Researcher: A phenylalanine lies on a strand of this site, with acidic loops nearby. The target is a SnoaL-like domain-containing protein from Haladaptatus, and the design is a 64-residue minibinder.

Target sequence: MDSEAVVRAYYDSIDAHDYETFAGLFTPDVVHERPDRTIEGRDTLVSFMRDDRPNKETSHELSRVEENEESTVAEGHLLDADGEEMFAFEDDFTVVDGRIARIRTRTR

Starting binder: QLTRKKLREIAREFGFELSNEDARLVYKLMFERGLKASSIEKPGRPKEDDDRLREILEEAKRRR

Here is the predicted structure of the unmutated complex.
Amino acid sequence: MDSEAVVRAYYDSIDAHDYETFAGLFTPDVVHERPDRTIEGRDTLVSFMRDDRPNKETSHELSRVEENEESTVAEGHLLDADGEEMFAFEDDFTVVDGRIARIRTRTR
Amino acid sequence: QLTRKKLREIAREFGFELSNEDARLVYKLMFERGLKASSIEKPGRPKEDDDRLREILEEAKRRR
């Protein structure tokens, strides 16, 4: 799966609450760097997204996905259930052999 | 589920009236600082979470 496709599937699977598809997108040792913490390991990341997200009726509205030599960057807005913006984000993905190995999230 | 309506209701309990811009900044700061929406939706939340939310609300208003 090419890098843009796997990145779009990341957001689509979260928004659809499809954690089986979501889990399949990562290397086993994936690292997700967030402003408040770093999550290490596929099982931990999946559990976090499935169980620890208090606002699950959200969606990601992507403004831009740009594939570079070393990374794929996605920019967008997190929307609440009413479609109103909660905040803007920028995610930097490292994709290895069609699977996400690292995510770095920033708020904008 | 911490909806915008609910966030505004909670903010009023602390004496704040949030504009749309204020609410976005509150959501952003909660994300950046790891304050879970579930921790503040419920009545009787821990004192520490109240203190963290108050600080965020105060900062959101200062930045306007």

Modeller: That is target F87, which meets the binder's second helix. Every structure and outcome here comes from computation, not measurement. Each trial mutates the best design so far, called the reference.

Researcher: Binder E32, in helix 2, rests against target P35 and hydrogen-bonds to T107. True or false: E32→D would outperform the reference.

Modeller: True, it is predicted to bind better, and D32 is kept. It holds the same contacts, while binder K28 moves its hydrogen bond from target R108's backbone to T107, and binder R24 takes up that backbone. The shorter acid may let its neighbours settle better.

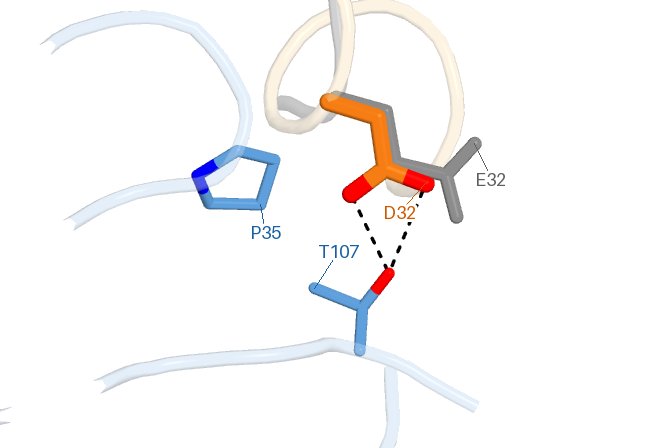
E32→D beside target P35 and T107, with the old side chain gray, the new one orange and target residues blue. Only one of the repeated predictions is pictured each time, with dashes for its possible hydrogen bonds; the text goes by what most predictions agree on, which may be fewer bonds.

Researcher: Binder L2, in the opening loop, hydrogen-bonds through its backbone to target N55. What happens to affinity with L2→R?

Modeller: Predicted affinity falls. Arginine finds no lasting partner, and binder Q1 loses its bond to target K56's backbone. A long, charged side chain may unsettle this loop.

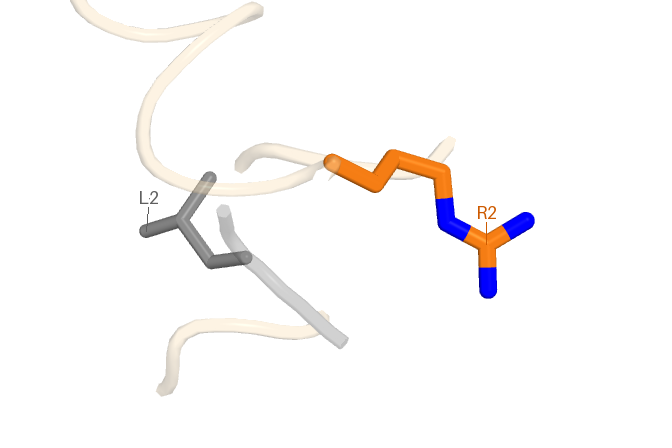
L2→R, with the old binder laid onto the new pose.

Researcher: Binder A37, in helix 3, sits against target P54. Is A37→S an upgrade?

Modeller: Yes, a predicted upgrade, so S37 joins D32 in the reference. Serine hydrogen-bonds to target N55, and binder T3 and R4 gain packing against target D82 and E84, respectively. A small hydroxyl-bearing residue plausibly suits this polar target loop.

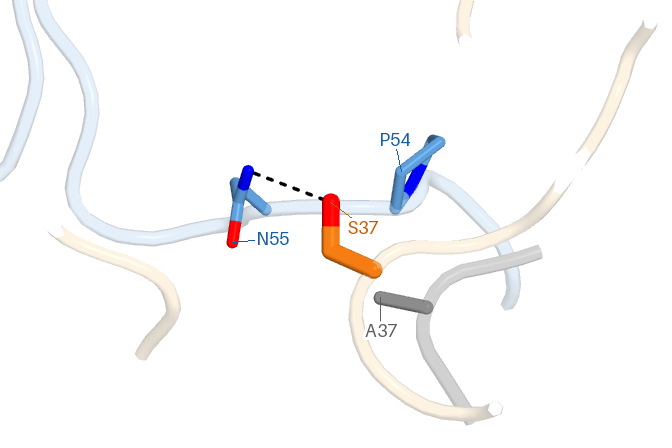
A37→S with target P54 and N55.

Researcher: Binder K28, in helix 2, lies along target T107 and R108 and hydrogen-bonds to T107. True or false: K28→L would beat the reference.

Modeller: False, it is expected to underperform badly. The binder cannot be placed reliably, so its new contacts are unknown. Leucine offers hydrocarbon but no hydrogen-bonding tip, which may be what this end of the target chain requires.

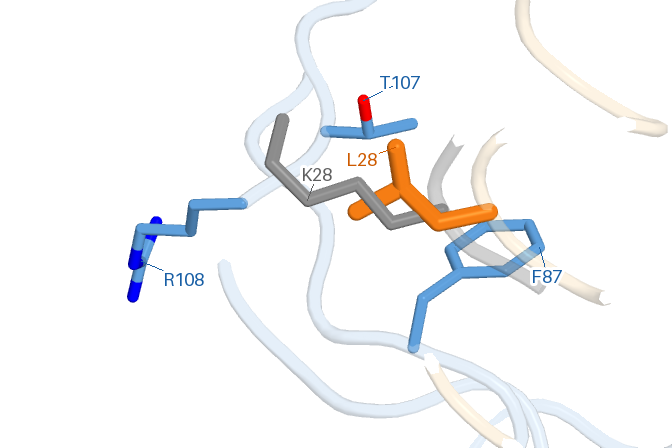
K28→L with target F87, T107 and R108.

Researcher: What happens to affinity when K28→Y replaces that same lysine beside target T107 and R108?

Modeller: Computed affinity falls steeply, again without a trustworthy pose. Tyrosine can donate a hydrogen bond, so that ability alone seems insufficient. Both replacements give up lysine's positive charge and slender flexibility, and either could matter.

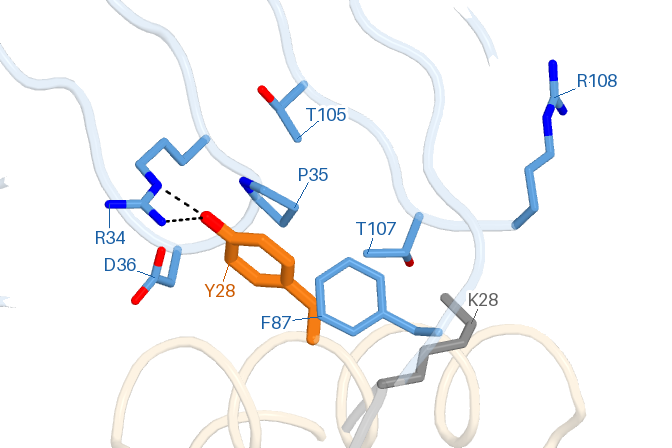
K28→Y with target residues including P35, F87, T107 and R108.

Researcher: Binder S38, in helix 3, only grazes target P54. Is S38→G an upgrade?

Modeller: No, more of a sidegrade in the prediction, and S38 stays. Glycine brushes P54 just as lightly, suggesting that the serine side chain adds little to the interface.

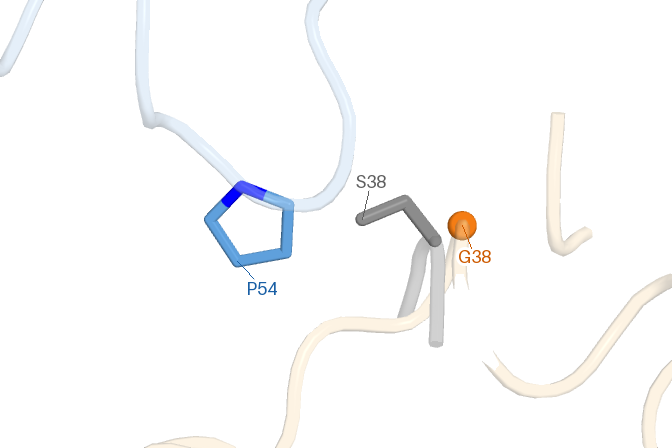
S38→G with target P54.

Researcher: Binder F31, in helix 2, nestles among target R34, P35, F87, T105 and T107. True or false: F31→T would outperform the reference.

Modeller: False, its predicted binding is far weaker, and no dependable pose emerges. A small, polar threonine probably cannot cover the surface that the aromatic ring spans across these strands.

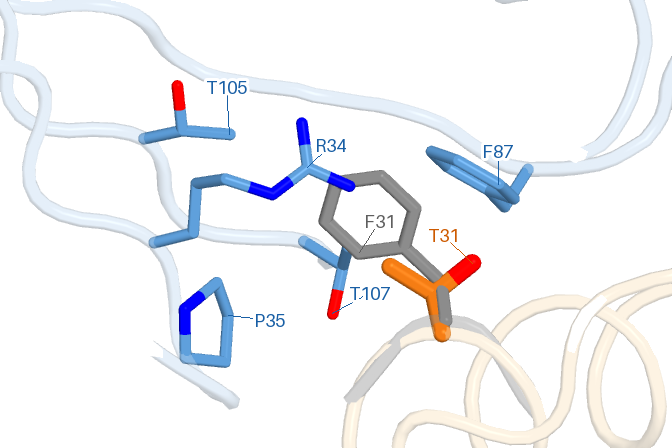
F31→T laid onto the earlier pose, with target R34, P35, F87, T105 and T107.

Researcher: Back at binder L2, with its backbone bond to target N55, what does L2→T do to affinity?

Modeller: Modelled affinity drops. The backbone bond survives and binder K36 gains contact with target P54, but binder S37 loses its bond to N55. Threonine branches close to the backbone and might alter the loop's shape, though the contacts leave the cause uncertain.

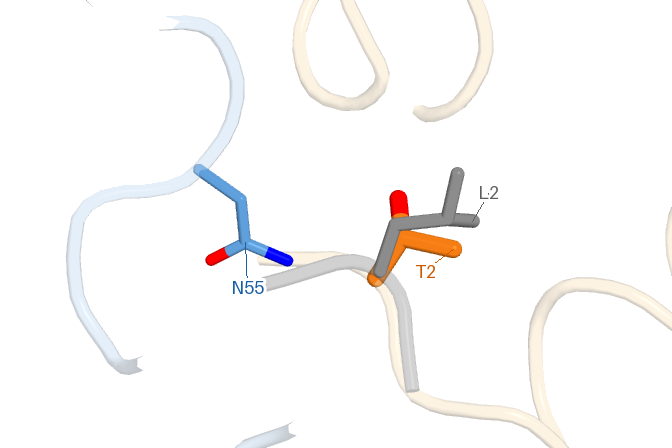
L2→T with target N55.

Researcher: F31→I replaces the binder's ring between target P35, F87 and their neighbours. Is it an upgrade?

Modeller: No, a large predicted downgrade, with no reliable placement of the binder. Isoleucine is nonpolar, so hydrophobicity alone appears insufficient. Like threonine, it is smaller than phenylalanine and branches near the backbone, which suggests that this patch favors a broad, flat ring.

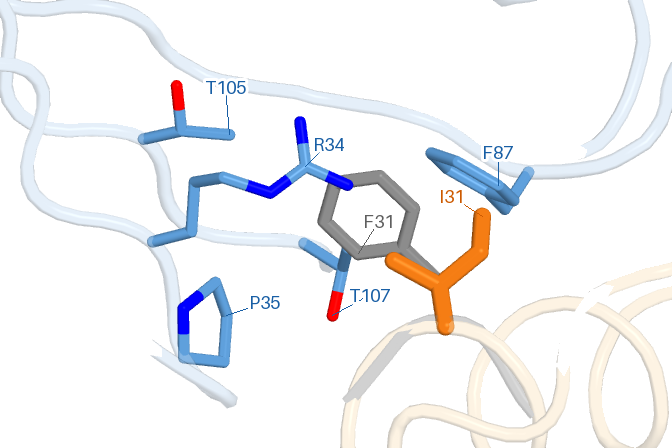
F31→I laid onto the earlier pose, with target R34, P35, F87, T105 and T107.

Researcher: Binder R24, in helix 2, hydrogen-bonds to the backbone of target R108. True or false: R24→D would bind better than the reference.

Modeller: False, it is predicted to do much worse, and its pose is too uncertain to interpret. Aspartate lacks arginine's reach and hydrogen-bond donors. It also puts negative charge near target E85, which probably repels it.

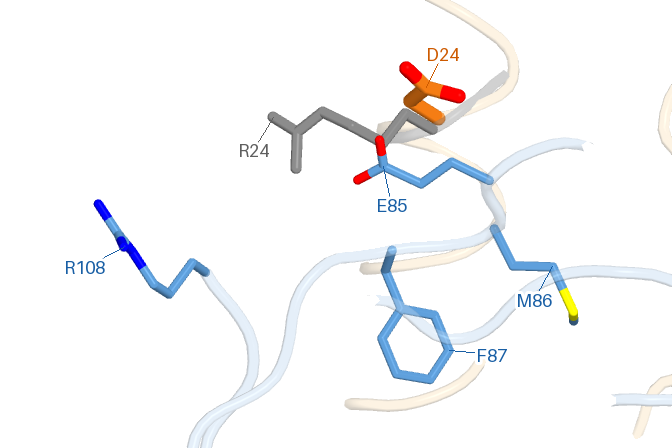
R24→D with target E85, M86, F87 and R108.

Researcher: What happens to affinity with L2→Y, where the binder's backbone bonds to target N55?

Modeller: It falls in the prediction. Tyrosine keeps that bond and leans against N55, but hydrogen bonds disappear between binder Q1 and target E57's backbone and between binder S37 and N55. The extra packing may not repay the disturbance around it.

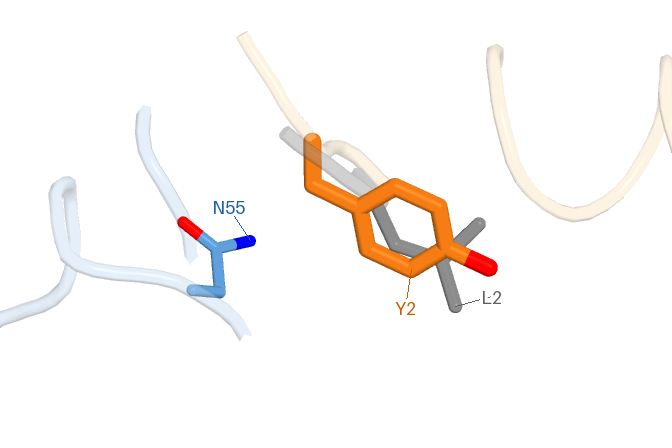
L2→Y with target N55.

Researcher: Binder R4, in helix 1, lies against target E84 and forms a salt bridge with it. It also hydrogen-bonds to E85's backbone and, through its own backbone, to D80. Is R4→L an upgrade?

Modeller: No, it is modelled as a severe downgrade. Leucine retains the D80 bond and E84 packing but loses the salt bridge and E85 bond. Elsewhere, binder S37 releases target N55, and binder K36 approaches the similarly charged target R37. This acidic stretch seems to need a positive partner.

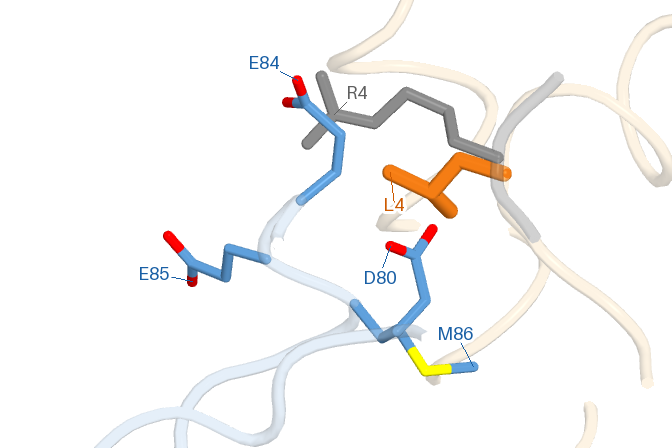
R4→L with target D80, E84, E85 and M86.

Researcher: True or false: L2→K, at the binder position whose backbone holds target N55, would outperform the reference.

Modeller: False, predicted binding is far poorer. Lysine has no stable contact, and binder Q1 and T3 let go of target E57 and D82, respectively. Binder D32 gains a backbone bond with target D36, and binder K36 meets target D52, apparently without compensating. As with arginine, a long cation may dislodge the opening loop.

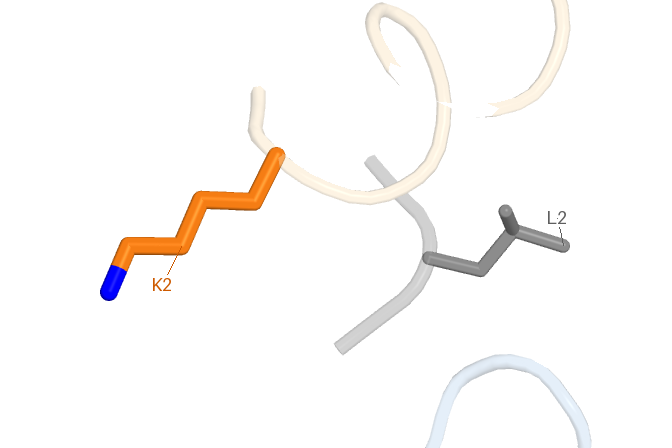
L2→K, with the old binder laid onto the new pose.

Researcher: And what happens to affinity with L2→F, at that same link to target N55?

Modeller: Predicted affinity holds steady, so L2 stays. Phenylalanine only skims target N55, D80 and A81, and binder Q1 and S37 lose the same bonds as with tyrosine. However, binder Y27 bonds to target D80, while binder K28 and K36 reach target F87 and D52, respectively. These gains may offset the losses, so losing the S37 bond does not by itself decide an outcome.

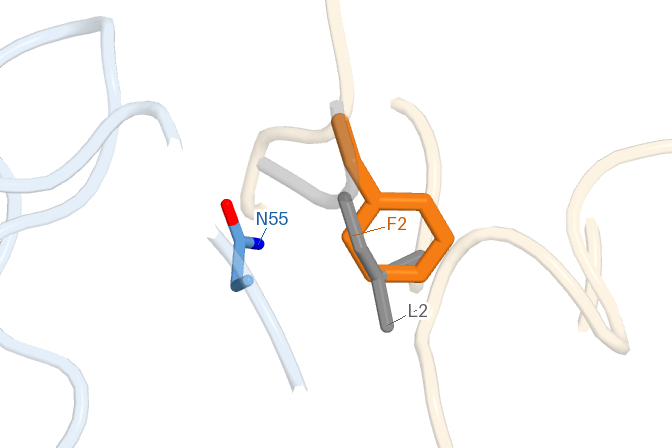
L2→F with target N55.

Researcher: Binder A23, in helix 2, has no persistent contact with the target. Is A23→V an upgrade?

Modeller: Yes, a computed upgrade, and V23 is carried forward with D32 and S37. Valine has no regular target partner either, but the pose shifts. Binder L2 trades target N55 for packing and a backbone bond with P54. Binder R4 exchanges its backbone bond to target D80 for a salt bridge, and binder T3 leaves target D82. The benefit looks indirect, perhaps arising from altered packing within the binder.

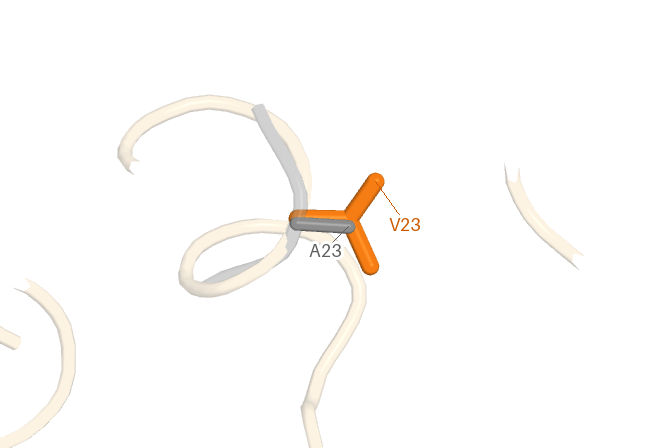
A23→V, with the old binder laid onto the new pose.

Researcher: Binder L2 now rests on target P54, and their backbones are hydrogen-bonded. True or false: L2→Y would outperform this reference.

Modeller: False, it is expected to fall far short. The pose moves again, leaving tyrosine in glancing contact with target N55. Binder Q1 loses target N55 and K56, and binder R4 loses its D80 salt bridge, although binder F31, D32 and S37 gain contacts. Tyrosine may undo the arrangement that came with V23.

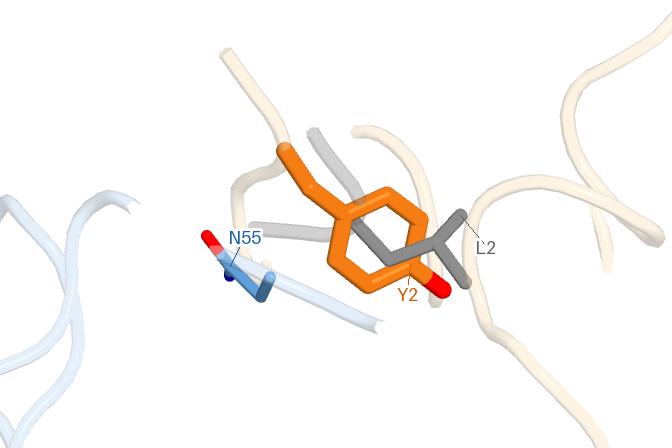
L2→Y near target N55, with the old binder laid onto the new pose.

Researcher: Binder T3, in the opening loop, just brushes target N55. What does T3→K do to affinity?

Modeller: Modelled affinity declines. Lysine finds no consistent partner, binder L2 slips from target P54 back to N55, and binder Q1 loses its bond to target K56. Despite gains at binder R4 and F31, the rearranged loop probably fits less well.

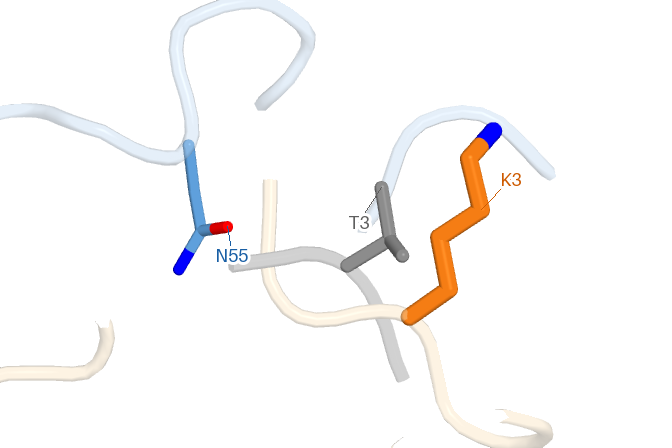
T3→K with target N55.

Researcher: Binder K36, in the loop after helix 2, lies against target D52. Is K36→L an upgrade?

Modeller: No, a predicted downgrade. Leucine makes only faint contact with target R37 and D52. Binder L2 again leaves target P54 for N55, and binder R24 loses a salt bridge with target E85. Lysine's charge may suit acidic D52, though no salt bridge is modelled between them.

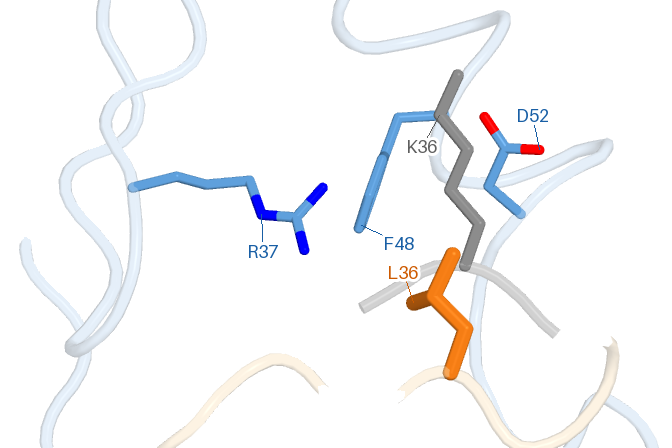
K36→L with target R37, F48 and D52.

Researcher: Which design comes out best overall?

Modeller: The one carrying A23→V/E32→D/A37→S, which has a confidently modelled interface and is predicted to bind far better than the start.

Its sequence is: QLTRKKLREIAREFGFELSNEDVRLVYKLMFDRGLKSSSIEKPGRPKEDDDRLREILEEAKRRR

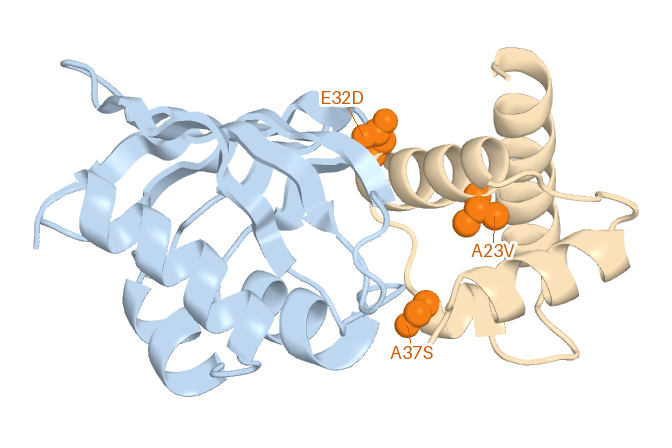
The whole final complex, with the target pale blue, the binder pale orange and the side chains of A23→V/E32→D/A37→S as orange spheres.

Researcher: What does this target want from a binder?

Modeller: The predictions favor an aromatic ring supported by long, positive side chains. Binder F31 covers target R34, F87, T105 and T107. Binder R4 pairs with target D80 and E84, binder R24 with target E85 and the R108 backbone, and binder K28 lies along target F87, T107 and R108. Every replacement tried at these binder positions carries a large predicted cost.

Around them, the favored binder has a short acid at 32, against target P35 and T107, and serine at 37, which finally bonds to the backbone of target D52 and R53. Lysine is preferred to leucine at 36, valine at 23 seems to help indirectly, and position 38 accepts serine or glycine.

The predictions argue against smaller branched residues at binder position 31, removing the positive charge at 4, 24 or 28, and adding it at 2 or 3. They favor keeping L2 and T3 in the binder's opening loop. At position 2, phenylalanine only ties in the earlier pose, and threonine and tyrosine are best avoided.